Fitting a helical minibinder to an integrase SAM-like domain protein

An exposed tryptophan and tyrosine, surrounded by charged and polar side chains, pose a mixed problem: a binder has to cover the rings while finding partners for any polar groups it strips of water. Such was the site on this target, an integrase SAM-like N-terminal domain-containing protein from Balneolaceae. All structures and binding outcomes here were computed, and none was measured.

Target sequence: MNRTLILSKLRVELRRKQSDYLTEKLILNWVTQFLDELSISHSSQIRSWQKEYFMSKLNNGNLYSRDELLQARSSLLFLFDKVLGKGIGIELNPARDEYEAAPGVFRVTG

Starting binder, 77 residues: SAQEIIEAYKQQLLTLGDQYVKAKKALRRLEASGGSPRKIRRLRRRIRRLQRMLDRAEAAQDRFKARVARAMRRRRQ

Computed backbone of the complex, before any changes:
Amino acid sequence: MNRTLILSKLRVELRRKQSDYLTEKLILNWVTQFLDELSISHSSQIRSWQKEYFMSKLNNGNLYSRDELLQARSSLLFLFDKVLGKGIGIELNPARDEYEAAPGVFRVTG
Amino acid sequence: SAQEIIEAYKQQLLTLGDQYVKAKKALRRLEASGGSPRKIRRLRRRIRRLQRMLDRAEAAQDRFKARVARAMRRRRQ
């Protein structure tokens, strides 16, 4: 799907959910910002890491309230789940669970 | 701890992601201005390399999260 089709499908799915006009406008605005920031022109370019990247940039910018950040996150989850069909993935709450066995690679290559 | 390792994977993805996003924006600018074909080819190669690195890093994070999720289920059993 190209960018125009992604946004059209998003609008259709929001109407199926019977979202009000203001909610639809806000979600479309957040998703448009996501596509622009990540330079996404086609759905084949979308990966799960981009969601986390976008949210990190919003949070580090200190321009948005906690409620606005939650709304942005919900908008992206709706895009991934309902428009792209990619699902949410495995959700963990690492703050509540400590794990002693954890070898891993922490190097950045490139 | 699991929290520390998940955060480390997140930071790796953010670092590579920033490099990828910057390279994609540079390519878009270069193409729009009719830039050197040699520079365009070089930048496309860099973007492909970054995408492979991002795919590998994300897969590694997913494998670790799955390992943690299995362990959490065992605690409930």

The binder laid two helices across target W49 and Y53, with salt bridges to target E37, R47 and K57, while its ends rested on target loop residues L92 and Y99. Each mutant was made from the reference, meaning the best design up to that point, and its changes were carried forward only if it became the new reference.

The first mutant combined V21->F and K25->Y in helix 1 with K65->M in helix 2. Binder V21 had rested on target Y53, K25 had paired with target E37, and K65 had lain against target L92. With these changes in place, the binder was predicted to fall far short of the reference. No reliable pose emerged. A larger ring may have crowded Y53, and tyrosine could not replace the charge that faced E37.

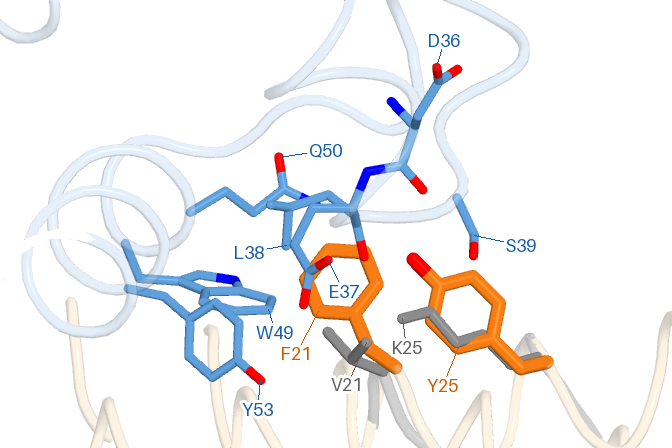
V21->F and K25->Y overlaid near target E37, W49 and Y53, with old side chains gray, new ones orange and target residues blue. Only one of the repeated predictions is pictured each time, with dashes for its possible hydrogen bonds; the text counts only contacts that most of the models share.

Q51->D and D55->S altered helix 2, where Q51 had grazed target R47 and W49 and D55 had formed a salt bridge with R47. Introduced into the binder, the pair gave a predicted affinity that was severely compromised. The mutant could not be placed with certainty, but an acid one turn away was apparently no substitute for the original arrangement.

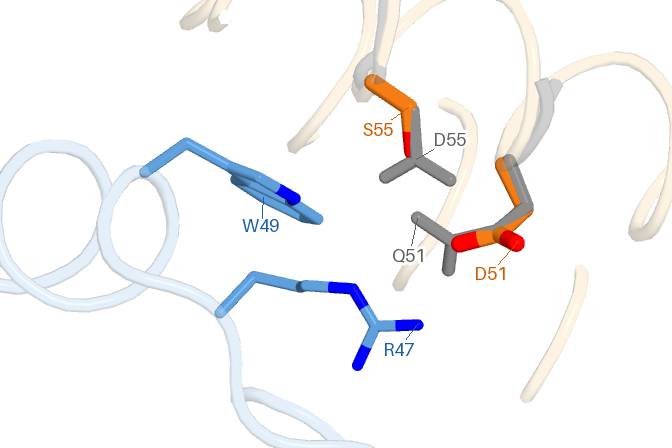
Q51->D and D55->S overlaid near target R47 and W49.

L16->S came with E58->Q. Binder L16 had made no lasting target contact, whereas E58 had lain against target S48 and W49 and hydrogen bonded to the W49 backbone. The changes were computed to be strongly unfavorable for binding. The pose was unresolved. A neutral amide may have held that backbone less well than a carboxylate, and serine may have weakened helix 1.

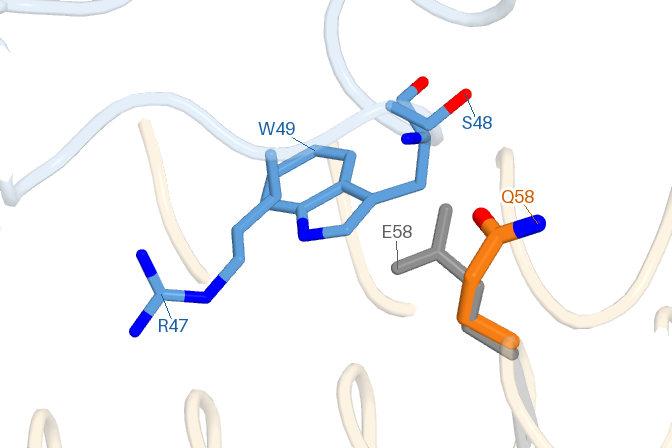
E58->Q overlaid near target R47, S48 and W49.

Q12->H and L16->R replaced two helix 1 residues that had no persistent contact with the target. With both in place, the binder outperformed the reference in the prediction and succeeded it. Neither new side chain engaged the target, but the pose shifted, and binder D18 settled against target Y53 while losing its salt bridge to K57. These contacts did not readily explain the gain.

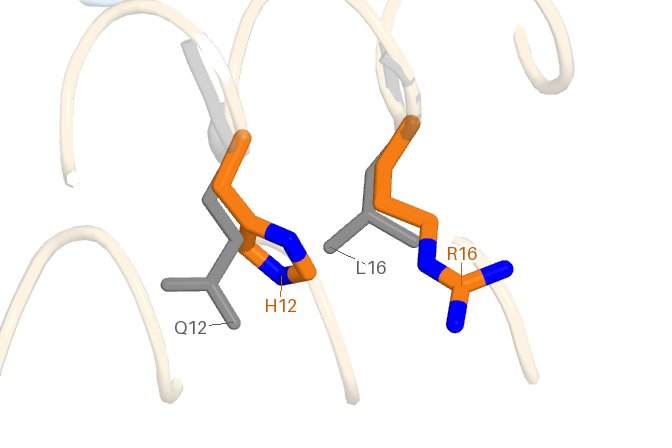
Q12->H and L16->R overlaid, with no target residue close enough to draw.

Y20->F and M72->R followed. Binder Y20, in helix 1, had leaned on target W49, and M72, late in helix 2, on target Y99. Together they gave an improved predicted affinity, and this mutant became the reference. In a shifted pose, F20 still covered W49, while R72 only brushed target L92. The hydroxyl at position 20 therefore seemed dispensable, although either change could have supplied the benefit.

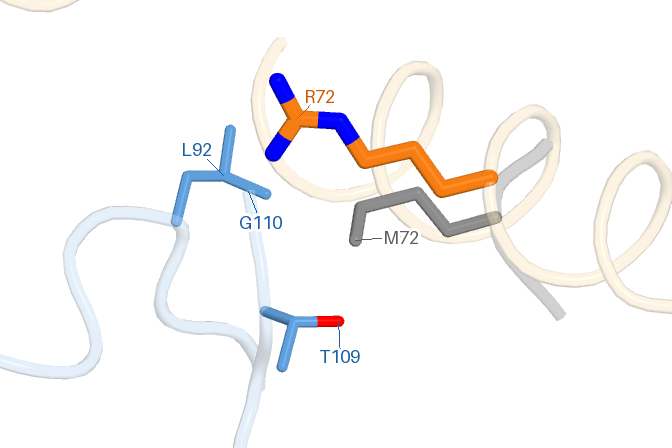
M72->R overlaid near target L92, T109 and G110.

D18->L was then combined with Q51->D and D55->S. Binder D18 had touched and hydrogen bonded to target Y53, Q51 had grazed target R47, and D55 had paired with that arginine. The set was highly unfavorable for modelled binding. The pose shifted, L18 lay against Y53, and D51 took over the salt bridge as S55 nearly lost touch with R47. A bridge from position 51 may have had poorer geometry, though the lost bond to Y53 could also have mattered.

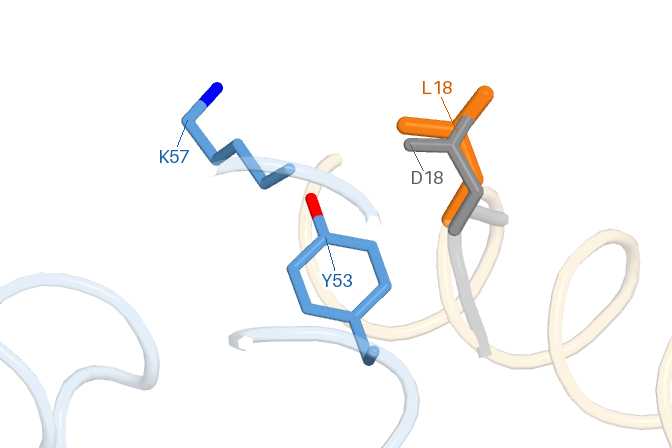
D18->L beside target Y53 and K57.

Another mutant paired D18->L with L54->G. Binder D18 had bonded to target Y53, and L54, in helix 2, had pressed against target W49. With these changes in place, the binder was predicted to underperform the reference by a wide margin. No dependable pose was found. Losing a hydrogen bond and some of the cover over W49, with nothing to compensate, was a plausible cause.

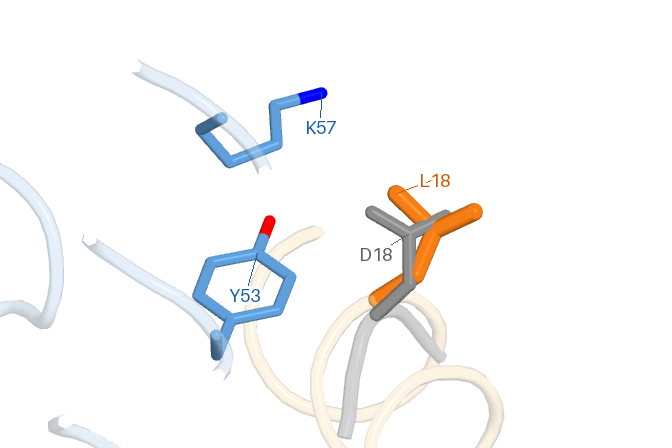
D18->L overlaid near target Y53 and K57.

L13->I and E58->K altered two neighbors of target W49. Binder L13 had touched it from helix 1, while E58 had contacted target S48 and W49 and bonded to the backbone of both. Introduced together, the changes gave a compromised predicted affinity. The binder adopted a different pose, with I13 against target E52 and Y53 and K58 still along S48 and W49. Lysine cannot accept hydrogen bonds as glutamate does, and in this setting the new packing apparently did not repay the loss.

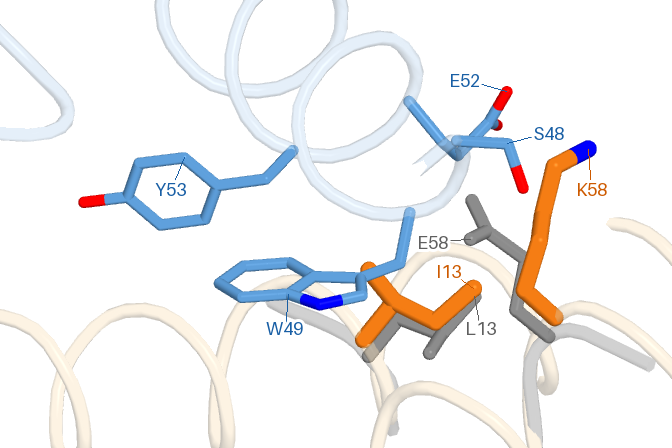
L13->I and E58->K overlaid near target S48, W49, E52 and Y53.

Q3->M accompanied D55->S. Binder Q3, at the start of helix 1, had no regular partner, and D55 had paired with target R47. The combination was predicted to be unfavorable for binding. M3 made glancing contact with target L92 and P94, and S55 held nothing steadily. A light hydrophobic touch at the edge was probably a poor trade for a salt bridge.

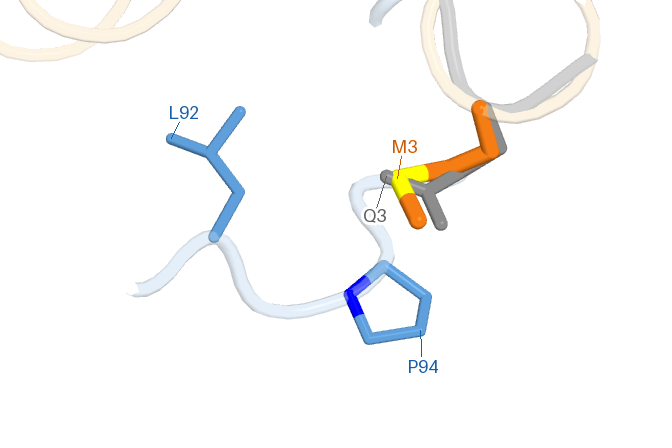
Q3->M overlaid near target L92 and P94.

Next came K24->Q and L54->M. Binder K24 had donated a hydrogen bond to the backbone of target S39, and L54 had rested on target W49. So changed, the binder underperformed the reference in the calculation. The pose shifted, and M54 stayed on W49, but Q24 merely skimmed target L38 and S39. The shorter, neutral glutamine may have served that backbone poorly, though methionine could have shared the blame.

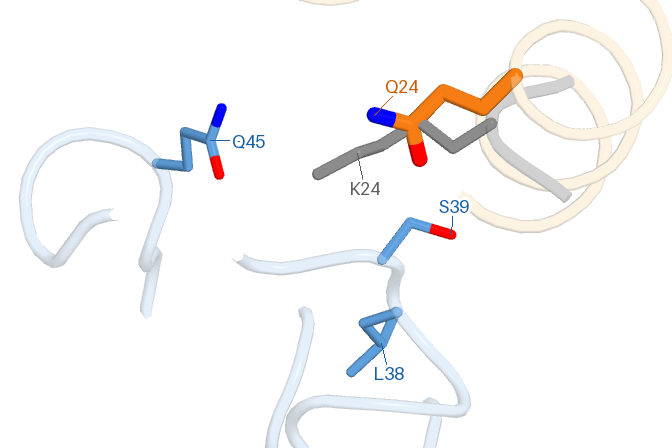
K24->Q beside target L38, S39 and Q45.

L14->R, D55->K and A66->V were made together. Binder L14 had lain against target E52 and Y53, D55 had paired with target R47, and A66 had just reached target I90. The resulting affinity was predicted to be greatly compromised. The binding pose remained uncertain. Lysine would have faced the like charge of R47, and arginine would have brought a charged group into a place where leucine had packed.

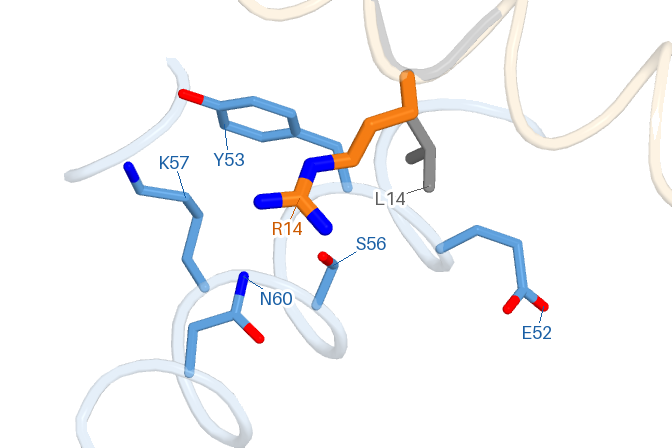
L14->R overlaid near target E52, Y53, S56 and K57.

E58->Q was then paired with the reversal R72->M. Binder E58 had bonded to the backbone of target S48 and W49, and R72 had lightly touched target L92. The pair was strongly unfavorable for predicted binding. There was no trustworthy pose to inspect. Both mutants that turned this glutamate into its amide had fared badly, suggesting that this binding arrangement relied on the carboxylate.

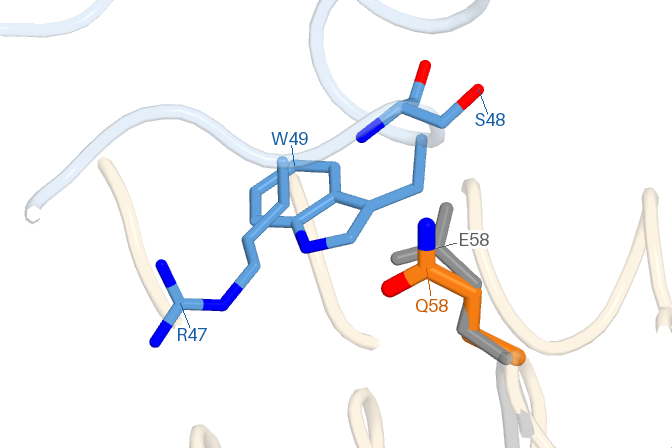
E58->Q overlaid near target R47, S48 and W49.

I6->V, R28->Q and D55->E affected separate parts of the interface. Binder I6 had rested on target L92, R28 had hydrogen bonded to target S39, and D55 had paired with target R47. With all three in place, the binder was predicted to trail far behind the reference. Each contact dwindled to a light touch. Glutamate kept the charge yet lost the salt bridge, which hinted that side chain length mattered at position 55.

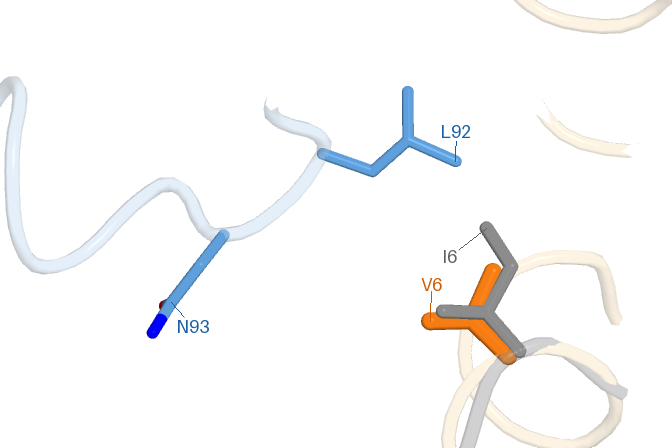
I6->V beside target L92 and N93.

L13->F came with K65->I. Binder L13 had contacted target W49, and K65 had stretched along target I90 and L92. Introduced into the binder, they gave a lower computed affinity. F13 kept W49 and I65 kept only I90. As the pose shifted, binder D18 regained its bridge to target K57 and V21 reached target L38, but binder L14, D18 and V68 lost their packing against target E52, Y53 and L92, respectively. Those losses may have outweighed the gains.

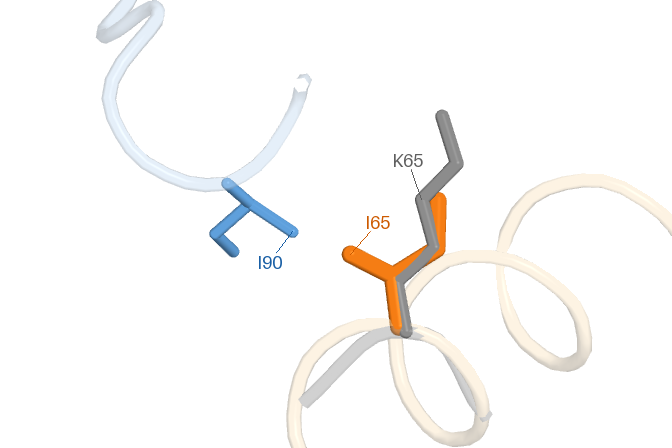
K65->I overlaid near target I90.

K10->M and D18->P both fell in helix 1, where K10 had lain against target E52 in a salt bridge and D18 had bonded to target Y53. They were predicted to be very unfavorable for binding. Both new residues touched the old partners without the polar bonds. The pose shifted, bringing binder K25 near the like charge of target K57 and drawing binder K65 and V68 off target L92. Proline, which lacks a backbone NH, may also have distorted the helix.

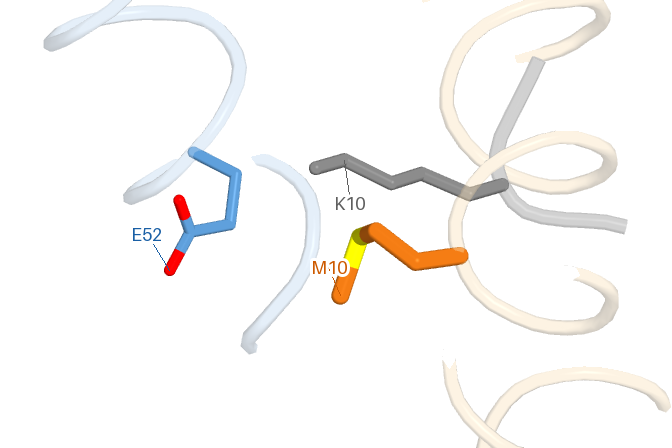
K10->M beside target E52.

D18->L, L54->G and E58->K were then combined. Binder D18 had bonded to target Y53, L54 had rested on target W49, and E58 had held the backbone of target S48 and W49. With these changes in place, the binder was predicted to outperform the reference, and it became the new one. It took a different pose, with L18 on Y53, G54 scarcely touching W49, and K58 lying along target S48, W49 and E52. The same reference had suffered badly from D18->L and L54->G alone, so E58->K made the difference in this setting, despite having lost alongside L13->I. Perhaps removing the side chain at 54 let the helices reseat around W49, in a position that the lysine stabilized by reaching toward acidic E52.

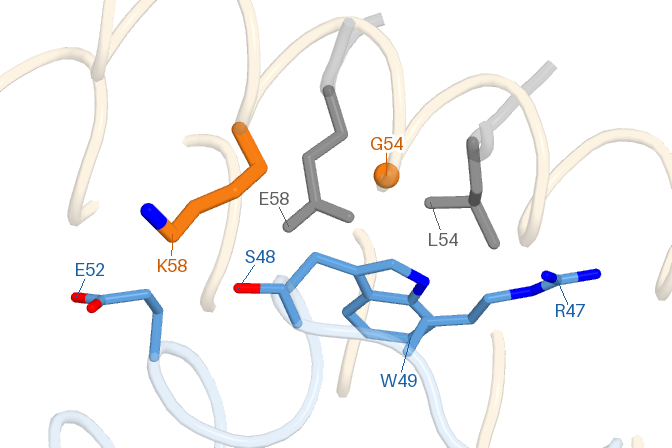
L54->G and E58->K beside target R47, S48, W49 and E52.

K58->Q, R72->M and R75->A removed positive charges from helix 2. Binder K58 had touched target S48, W49 and E52, while neither arginine had a stable target contact. Introduced together, they gave a predicted affinity that was roughly conserved, and the reference was kept. In a shifted pose, Q58 retained S48 and W49 but not E52, and binder L14 reached target N60. Packing at position 58 may thus have mattered more than positive charge in this arrangement.

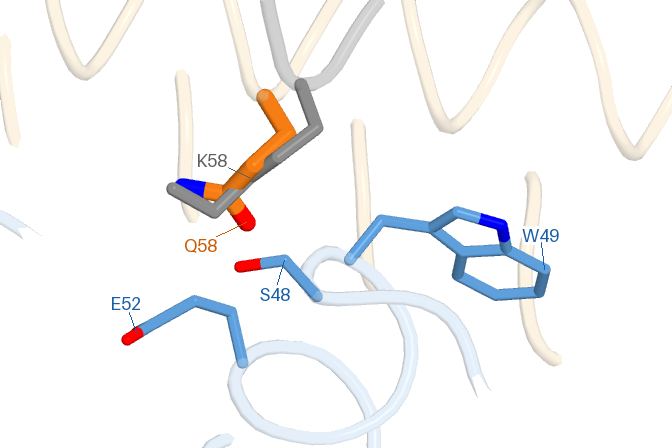
K58->Q overlaid near target S48, W49 and E52.

The best design overall carried Q12->H, L16->R, D18->L, Y20->F, L54->G, E58->K and M72->R. It was predicted to bind far better than the starting binder, through an interface modelled with confidence.

Final sequence: SAQEIIEAYKQHLLTRGLQFVKAKKALRRLEASGGSPRKIRRLRRRIRRLQRMGDRAKAAQDRFKARVARARRRRRQ

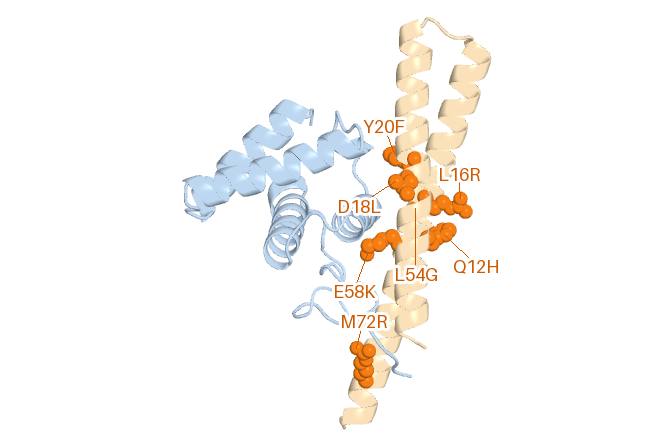
The whole final complex, with the target pale blue, the binder pale orange and side chains that differ from the start as orange spheres.

The predictions favored a largely nonpolar cover for the target's two rings. Binder L14, L18 and V21 surrounded target Y53, with L13 beside it on E52, while the aromatic F20 and the long side chains of Q51 and K58 met target W49, Q51 adding a hydrogen bond. At the rim they favored matched polar partners: long donors at binder positions 24 and 28 for target S39, lysine at 65 for target E91, and aspartate at 55 for target R47. Every mutant that replaced D55 lost ground, although each also carried other changes.

Binder positions 18, 54 and 58 were best chosen as a set. Aspartate, leucine and glutamate supported one pose, and leucine, glycine and lysine supported another with better predicted binding, in which glutamine at 58 was also tolerated. The predictions disfavored the partial switches tried between those sets, along with mutants that moved or reversed the charge facing target R47, shortened the donors to target S39, or put a bulky ring, an arginine or a proline into the helix face against target Y53.